User: The target is a DUF4252 domain-containing protein from Bacteroidota.

Target sequence: MKKILFILPLLLFFTMCKSSKTTTAPVKETVEVRYRDDFRAATATEKTAVLKSLKAAAANYSVLIFTQNFKGEKIVVSNATKKLYSDYVISNLKTGIADKTRIDNTVDTKIYDNLTKKEFVLLAKDAAKYKFIYLMKNPGGETTFIVTYSNTLRPLQE

Starting binder: SDERRREIREKFEELRRLLIRYERELGVSEEDRRELMRLFNEFKEAVEGEESEEVIEEGYDALGEALIRVFSDNEEMLVELIKVLKEIKRLLQ

Folding the sequences together gives this model.
């Protein structure tokens, strides 16, 4: 038991020191990308409340919305300077919504799935054009995720 | 503040009640019930003892992973348990 503890700290130092990009990096994945603005829109009151609660009203922010097929996996959202979100994500079958967070749409945003060890990047060039970015899991599909870029907030409650 | 601490205690009691009820309804094994209660108590004690952010996060993650493992086949129960767990985290911020 003591010998196992010594091994674990050494491995952590190795990865921190080397920035082990090629040997311990998460599996990078292509994502299915969709563009859609024909959602039935949430009321102006709901939209304002969502943007206020996330402090996401300014143009350099978008709202990332986790929607369908999350089963409780831990999702980490980060950019080059900071971690923006890290929590368990479970989709609500009644609303079709799991959670939401603010992102800086002027920089690339990395999304990491701790269950599958897969990651992908939301490119700033795409995110900067869309205020509401929907992310769902894609069970049985070719990619793990589907990203839908939109400027329309769909109703999040009911 | 004293009000926030009271709210956190109330959420821990809510989580405990749900956990005990759902374990009974699913017939969760004695081994899993003991592990869940141990992890619940470790997280609760880390929060109430005002341990470091790292220790609190470790307790949060350990309990969350165990909840997912034990309740993965009952989505409605898992959603309610994770919802209360996440509410505790938000009150800590």
């Amino acid at each position: 038991m003591k010998k196992i503890l010594f091994i674990l700290p050494l491995l952590l130092f190795f990865t921190m020191c080397k920035s082990s990009k090629t040997t311990t990096a998460p599996v990078k994945e292509t994502v299915e990308v969709r563009y859609r603005d024909d959602f039935r829109a949430a009321t102006a009151t709901e939209k304002t409340a969502v943007l206020k609660s996330l402090k996401a009203a300014a143009a350099n922010y978008s709202v990332l919305i986790f929607t369908q097929n999350f089963k409780g996996e831990k999702i980490v959202v980060s950019n080059a300077t900071k971690k923006l979100y890290s929590d368990y994500v479970i989709s609500n079958l009644k609303t079709g919504i799991a959670d939401k967070t603010r992102i800086d749409n002027t920089v690339d945003t990395k999304i990491y799935d701790n269950l599958t060890k897969k990651e992908f990047v939301l490119l700033a060039k795409d995110a900067a054009k869309y205020k509401f970015i929907y992310l769902m899991k894609n069970p049985g599909g070719e990619t793990t995720f589907i990203v839908t870029y939109s400027n329309t907030l769909r109703p999040l409650q009911e | 503040s004293d009000e926030r601490r009271r709210e956190i205690r109330e959420k821990f009691e809510e989580l405990r009640r749900l956990l005990i009820r759902y374990e009974r309804e699913l017939g969760v094994s004695e081994e899993d019930r003991r592990e869940l209660m141990r992890l619940f108590n470790e997280f609760k004690e880390a929060v109430e003892g005002e341990e470091s952010e790292e220790v609190i996060e470790e307790g949060y993650d350990a309990l969350g992973e165990a909840l997912i493992r034990v309740f993965s086949d009952n989505e409605e129960m898992l959603v309610e348990l994770i919802k209360v767990l996440k509410e505790i985290k938000r009150l800590l911020q």

Expert: All structures and outcomes here are computed, and none rests on a binding measurement.

User: Binder K89, on helix 4, hydrogen-bonds to the backbone of target S86. After K89Y, is the binder predicted to attach better?

Expert: No, it is predicted to attach less well, so K89 stays. The mutant has no reliable docked position. A bulky ring may fit poorly here, though that is only an inference.

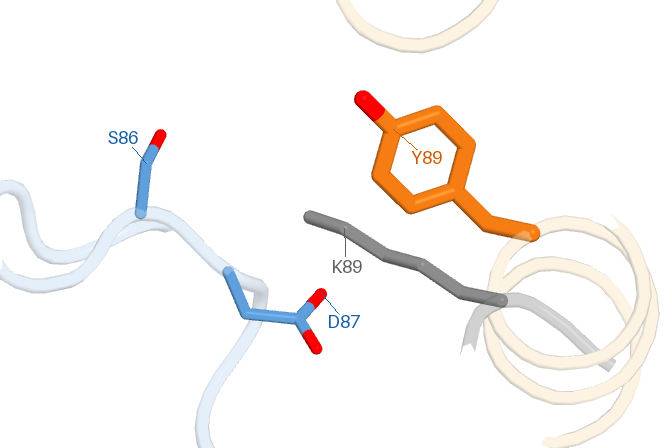
K89Y near target S86 and D87, with the old side chain gray, the new one orange and target residues blue. Dashes in these pictures mark polar contacts in a single prediction; a bond that most other predictions lack is treated as absent in the text.

User: Binder Y60 hydrogen-bonds to target D87 and packs against D87 and Y88. Binder I82 rests on target I90, while R90 of the binder has no steady contact. Does Y60M/I82L/R90G bring stronger predicted binding?

Expert: No, predicted binding weakens, and the starting design stands. The mutant's placement is too uncertain to read contacts from. Losing an aromatic ring or putting glycine in a helix could hurt, but no single substitution can be blamed.

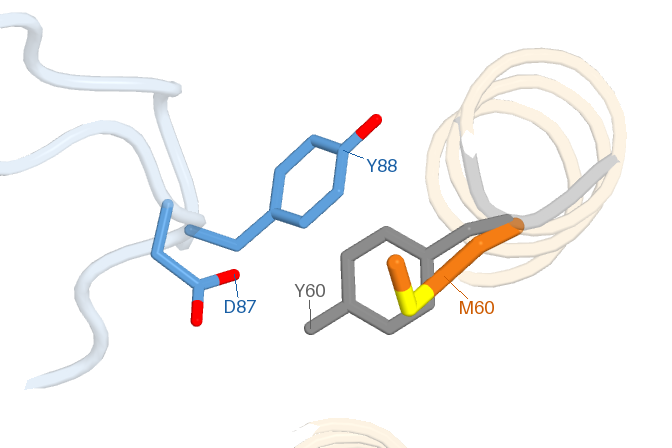
Y60M beside target D87 and Y88, with the mutant laid onto the earlier pose.

User: Binder E65, on helix 3, lies against target Y88. Does E65D strengthen or weaken the modelled complex?

Expert: It strengthens the modelled complex greatly and becomes the running best. The pose shifts, and D65 forms a salt bridge with target K74 and hydrogen bonds to Y88 and N114. Binder I82 also gains contact with target Y88, while D61 loses a hydrogen bond to it. The shorter acid may favor this new seating, so the gain could extend beyond its own contacts.

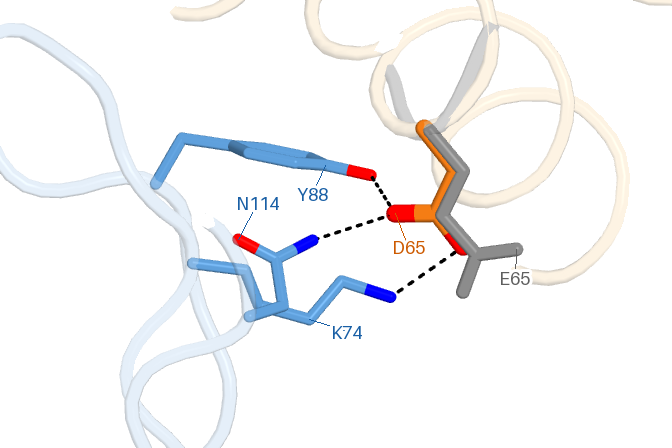
E65D with target K74, Y88 and N114, the old binder laid onto the new pose.

User: Binder I68, on helix 3, now touches target E73 and Y88. Is attachment expected to improve with I68V?

Expert: Yes, better attachment is predicted, and V68 joins D65 in the running best. Valine keeps Y88 and trades E73 for target L115. A nonpolar neighbor plausibly suits it better than a charged one.

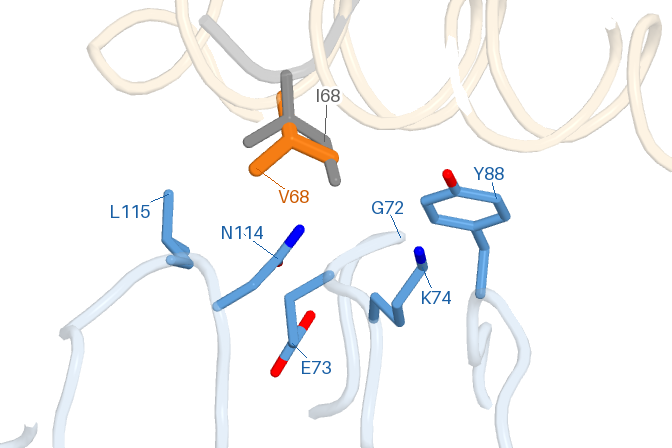
I68V among target G72, E73, K74, Y88, N114 and L115.

User: On binder helix 4, E75 forms a salt bridge with target K71, and V79 touches K71 and I90. Binder E13, on helix 1, has no lasting contact. Does E13P/E75H/V79Y give stronger computed binding?

Expert: Yes, computed binding is stronger, and all three carry forward. H75 packs against target I90 and L93 and hydrogen-bonds to the S91 backbone. Y79 covers target I90, S91 and N92, hydrogen-bonding to N92. P13 stays out of contact. As the pose shifts, binder D65 loses its bridge to target K74, and V68 leaves L115 for G72. Fuller coverage of the target loop may explain the gain, but the three contributions cannot be separated.

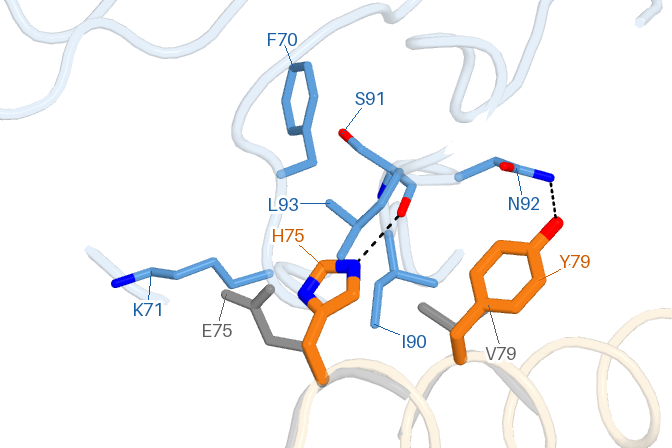
V79Y and E75H near target F70, K71 and I90 through L93, the old binder laid onto the new pose.

User: Binder E53, on helix 3, makes no steady target contact. Is E53P predicted to strengthen or weaken the complex?

Expert: Neither, so E53 remains. Proline also stays clear of the target, which probably explains the unchanged prediction.

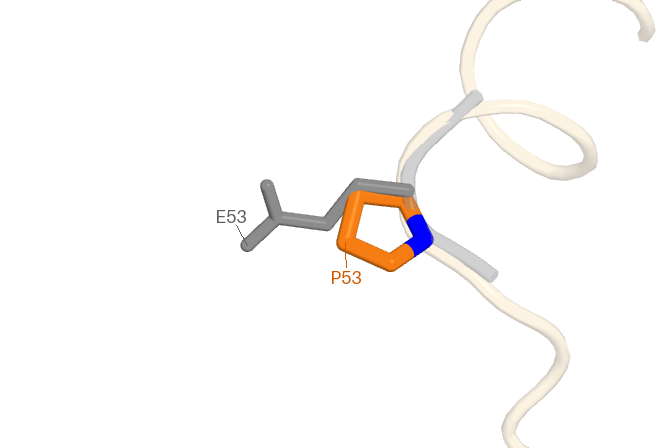
E53P, with no target residue close enough to draw.

User: Binder Y79 spans target I90 through N92 and hydrogen-bonds to N92. Does Y79R improve predicted attachment?

Expert: No, the prediction is about as before, and Y79 stays. Arginine still lies against I90 and N92 but loses S91 and the hydrogen bond. Its long side chain may supply enough packing to replace the ring.

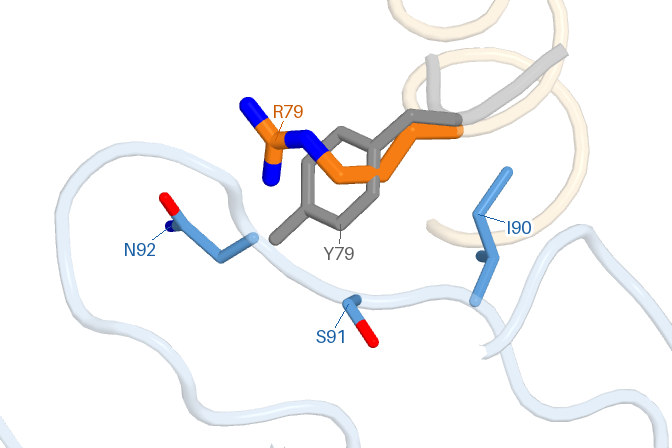
Y79R against target I90, S91 and N92.

User: Binder G64, on helix 3, only grazes target Y88. Should G64A bind more strongly than the running best?

Expert: No, predicted binding matches it, and G64 remains. The added methyl meets Y88, but binder V68 and I82 lose their packing there and D65 loses a backbone hydrogen bond. The new contact seems to displace existing ones.

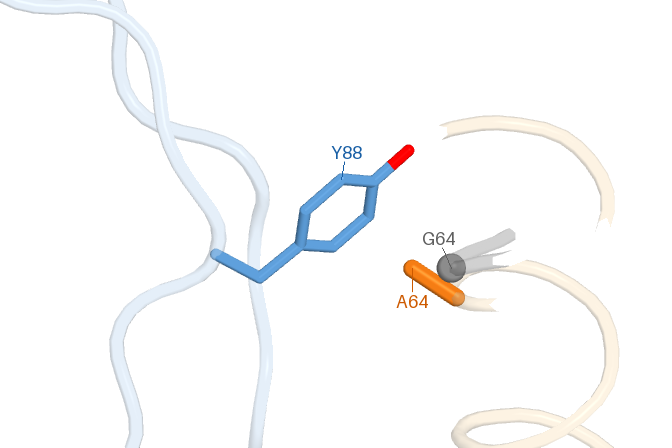
G64A beside target Y88.

User: Binder Y60 packs against target D87 and Y88 and hydrogen-bonds to D87. Does Y60F strengthen or weaken the computed complex?

Expert: It does neither in the prediction, so Y60 is kept. Phenylalanine retains both packing contacts without the hydrogen bond, suggesting that the hydroxyl adds little.

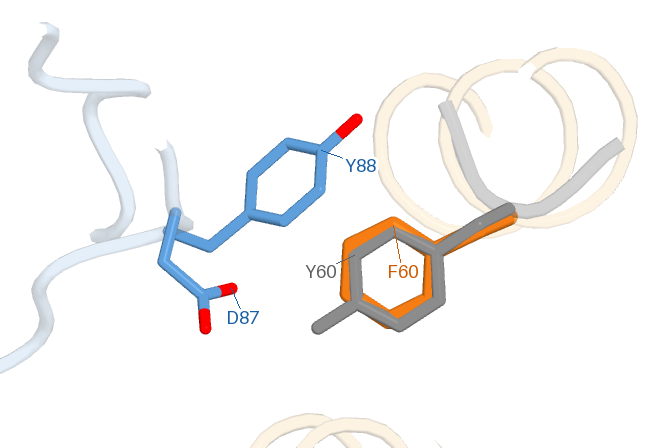
Y60F against target D87 and Y88.

User: Binder E76, on helix 4, just brushes target L93. With E76D, is the binder predicted to hold on better?

Expert: No, it is predicted to hold about as well, and E76 stays. Aspartate keeps the charge and the marginal contact, so this position probably contributes little.

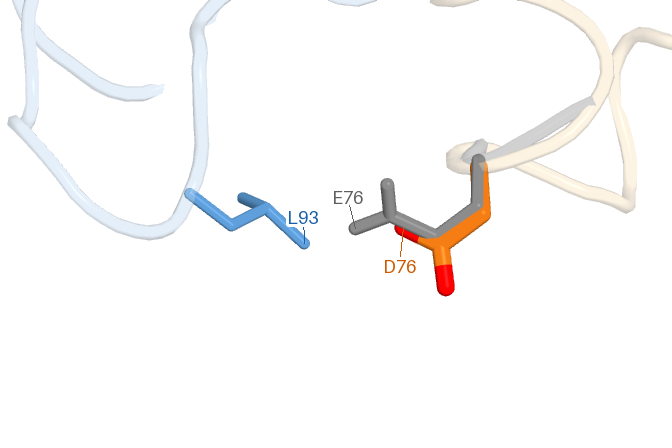
E76D near target L93.

User: Binder D61, on helix 3, has a salt bridge with target K74 and a hydrogen bond from its own backbone to Y88. Does D61S bring stronger predicted binding?

Expert: No, predicted binding is level with the running best, which keeps D61. Serine hydrogen-bonds to K74 and preserves the backbone bond. A neutral polar partner apparently suffices for this lysine.

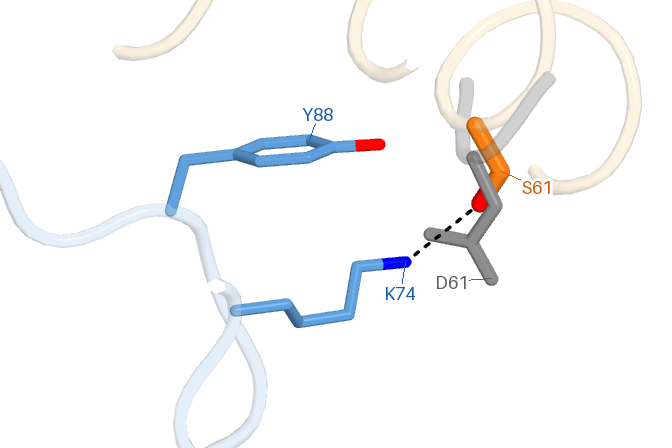
D61S with target K74 and Y88.

User: Binder E57 skims target K83, and binder V68 rests on target G72 and Y88. Binder K89 bonds to the target's S86 backbone and forms a salt bridge with D87. Does E57Q/V68F/K89S strengthen or weaken the modelled complex?

Expert: Neither, by the prediction, and none is adopted. Q57 and S89 have no steady contacts, while F68 leaves Y88 and lies against target K71, G72 and L115. Its packing might offset the losses, or those contacts may matter little.

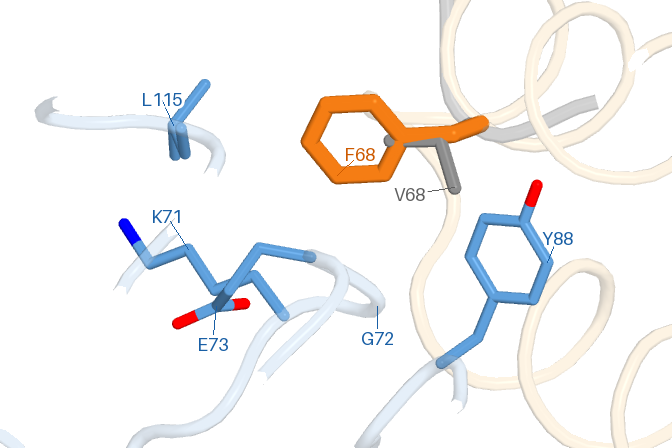
V68F among target K71, G72, E73, Y88 and L115.

User: Binder I8, on helix 1, has no lasting target contact. Is attachment expected to be better after I8V?

Expert: No, it is expected to be much the same, and I8 remains. Valine makes no steady contact either, and trimming one methyl group away from the interface likely changes little.

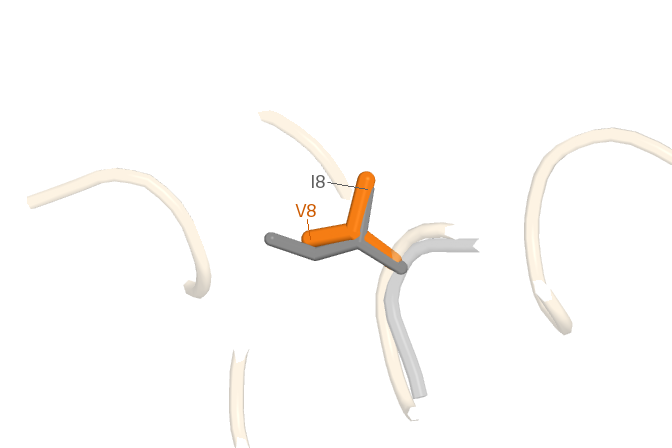
I8V, with no target residue near enough to show.

User: Binder K86, on helix 4, touches target D87, hydrogen-bonds to the Y88 backbone and forms a salt bridge with D99. Binder Y60 contacts target D87 and Y88, and binder K89 contacts target S86 and D87. Does Y60W/K86H/K89R give stronger computed binding?

Expert: No, computed binding weakens, and the running best stands. W60 keeps the packing but loses the hydrogen bond to D87. H86 gains one to D87 and keeps the backbone bond, but loses the D99 bridge. R89 holds S86 without bridging to D87. Losing both salt bridges is a plausible cause, although no substitution is isolated.

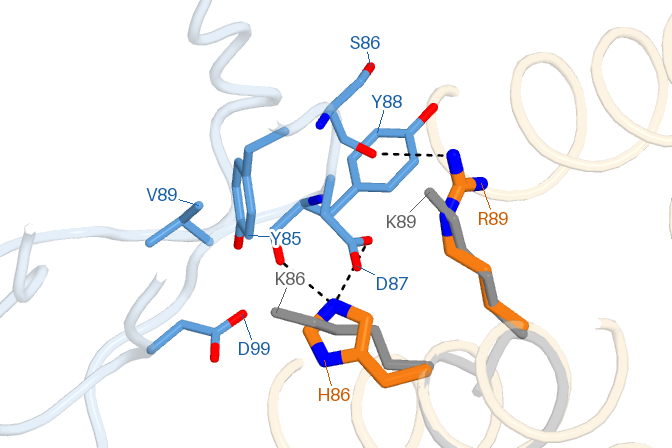
K86H and K89R near target Y85 through V89 and D99.

User: Binder D65 hydrogen-bonds to target Y88 through both backbone and side chain. Does D65E strengthen or weaken the predicted complex?

Expert: It does neither in the prediction, so D65 stays. Glutamate keeps only the backbone bond. Aspartate's large early advantage therefore seems to depend on context, perhaps because later substitutions reseat the binder and its K74 bridge is already gone.

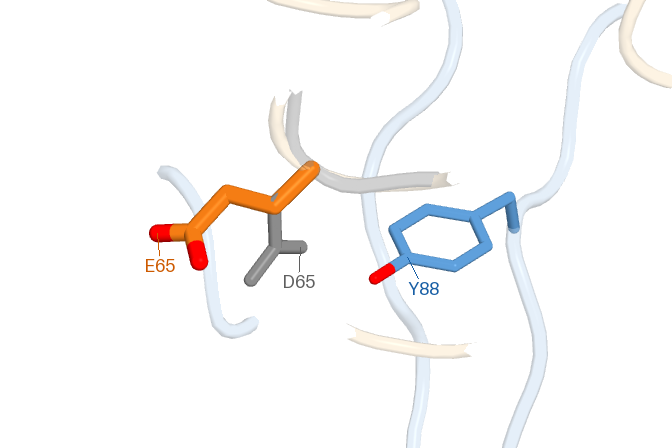
D65E beside target Y88, the old binder laid onto the new pose.

User: Which design is best overall?

Expert: The E13P/E65D/I68V/E75H/V79Y mutant, which has a confidently modelled interface and is predicted to bind far better than the start.

Final binder: SDERRREIREKFPELRRLLIRYERELGVSEEDRRELMRLFNEFKEAVEGEESEEVIEEGYDALGDALVRVFSDNHEMLYELIKVLKEIKRLLQ

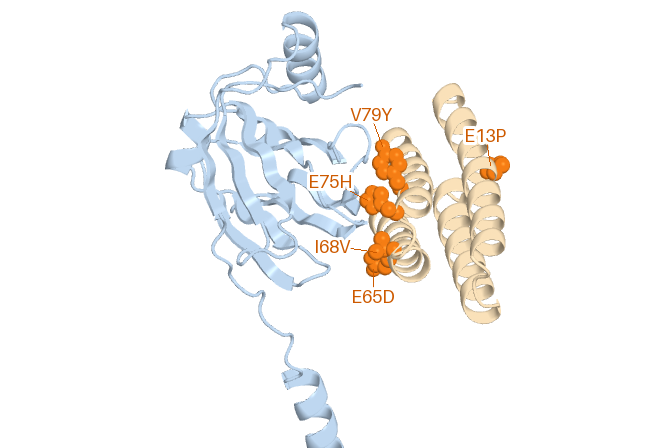
The final complex, with the target pale blue, the binder pale orange and side chains that differ from the start as orange spheres.

User: What does this target want from a binder?

Expert: The predictions favor two helices covering target S86 through L93. Helix 3 surrounds target Y88 with an aromatic ring at binder position 60, an acid at 65 and a compact nonpolar residue at 68, while aspartate or serine at 61 meets target K74. Alanine at 64 adds nothing.

On helix 4, nonpolar L78 and I82 cover target I90. The adjoining loop is served by H75 and a large side chain at 79, either tyrosine or arginine. Binder K86 and K89 complement target D99 and D87.

The predictions argue against tyrosine at 89 and against the combinations Y60M/I82L/R90G and Y60W/K86H/K89R. Lone substitutions at the interface's fringe or beyond it bring no predicted gain.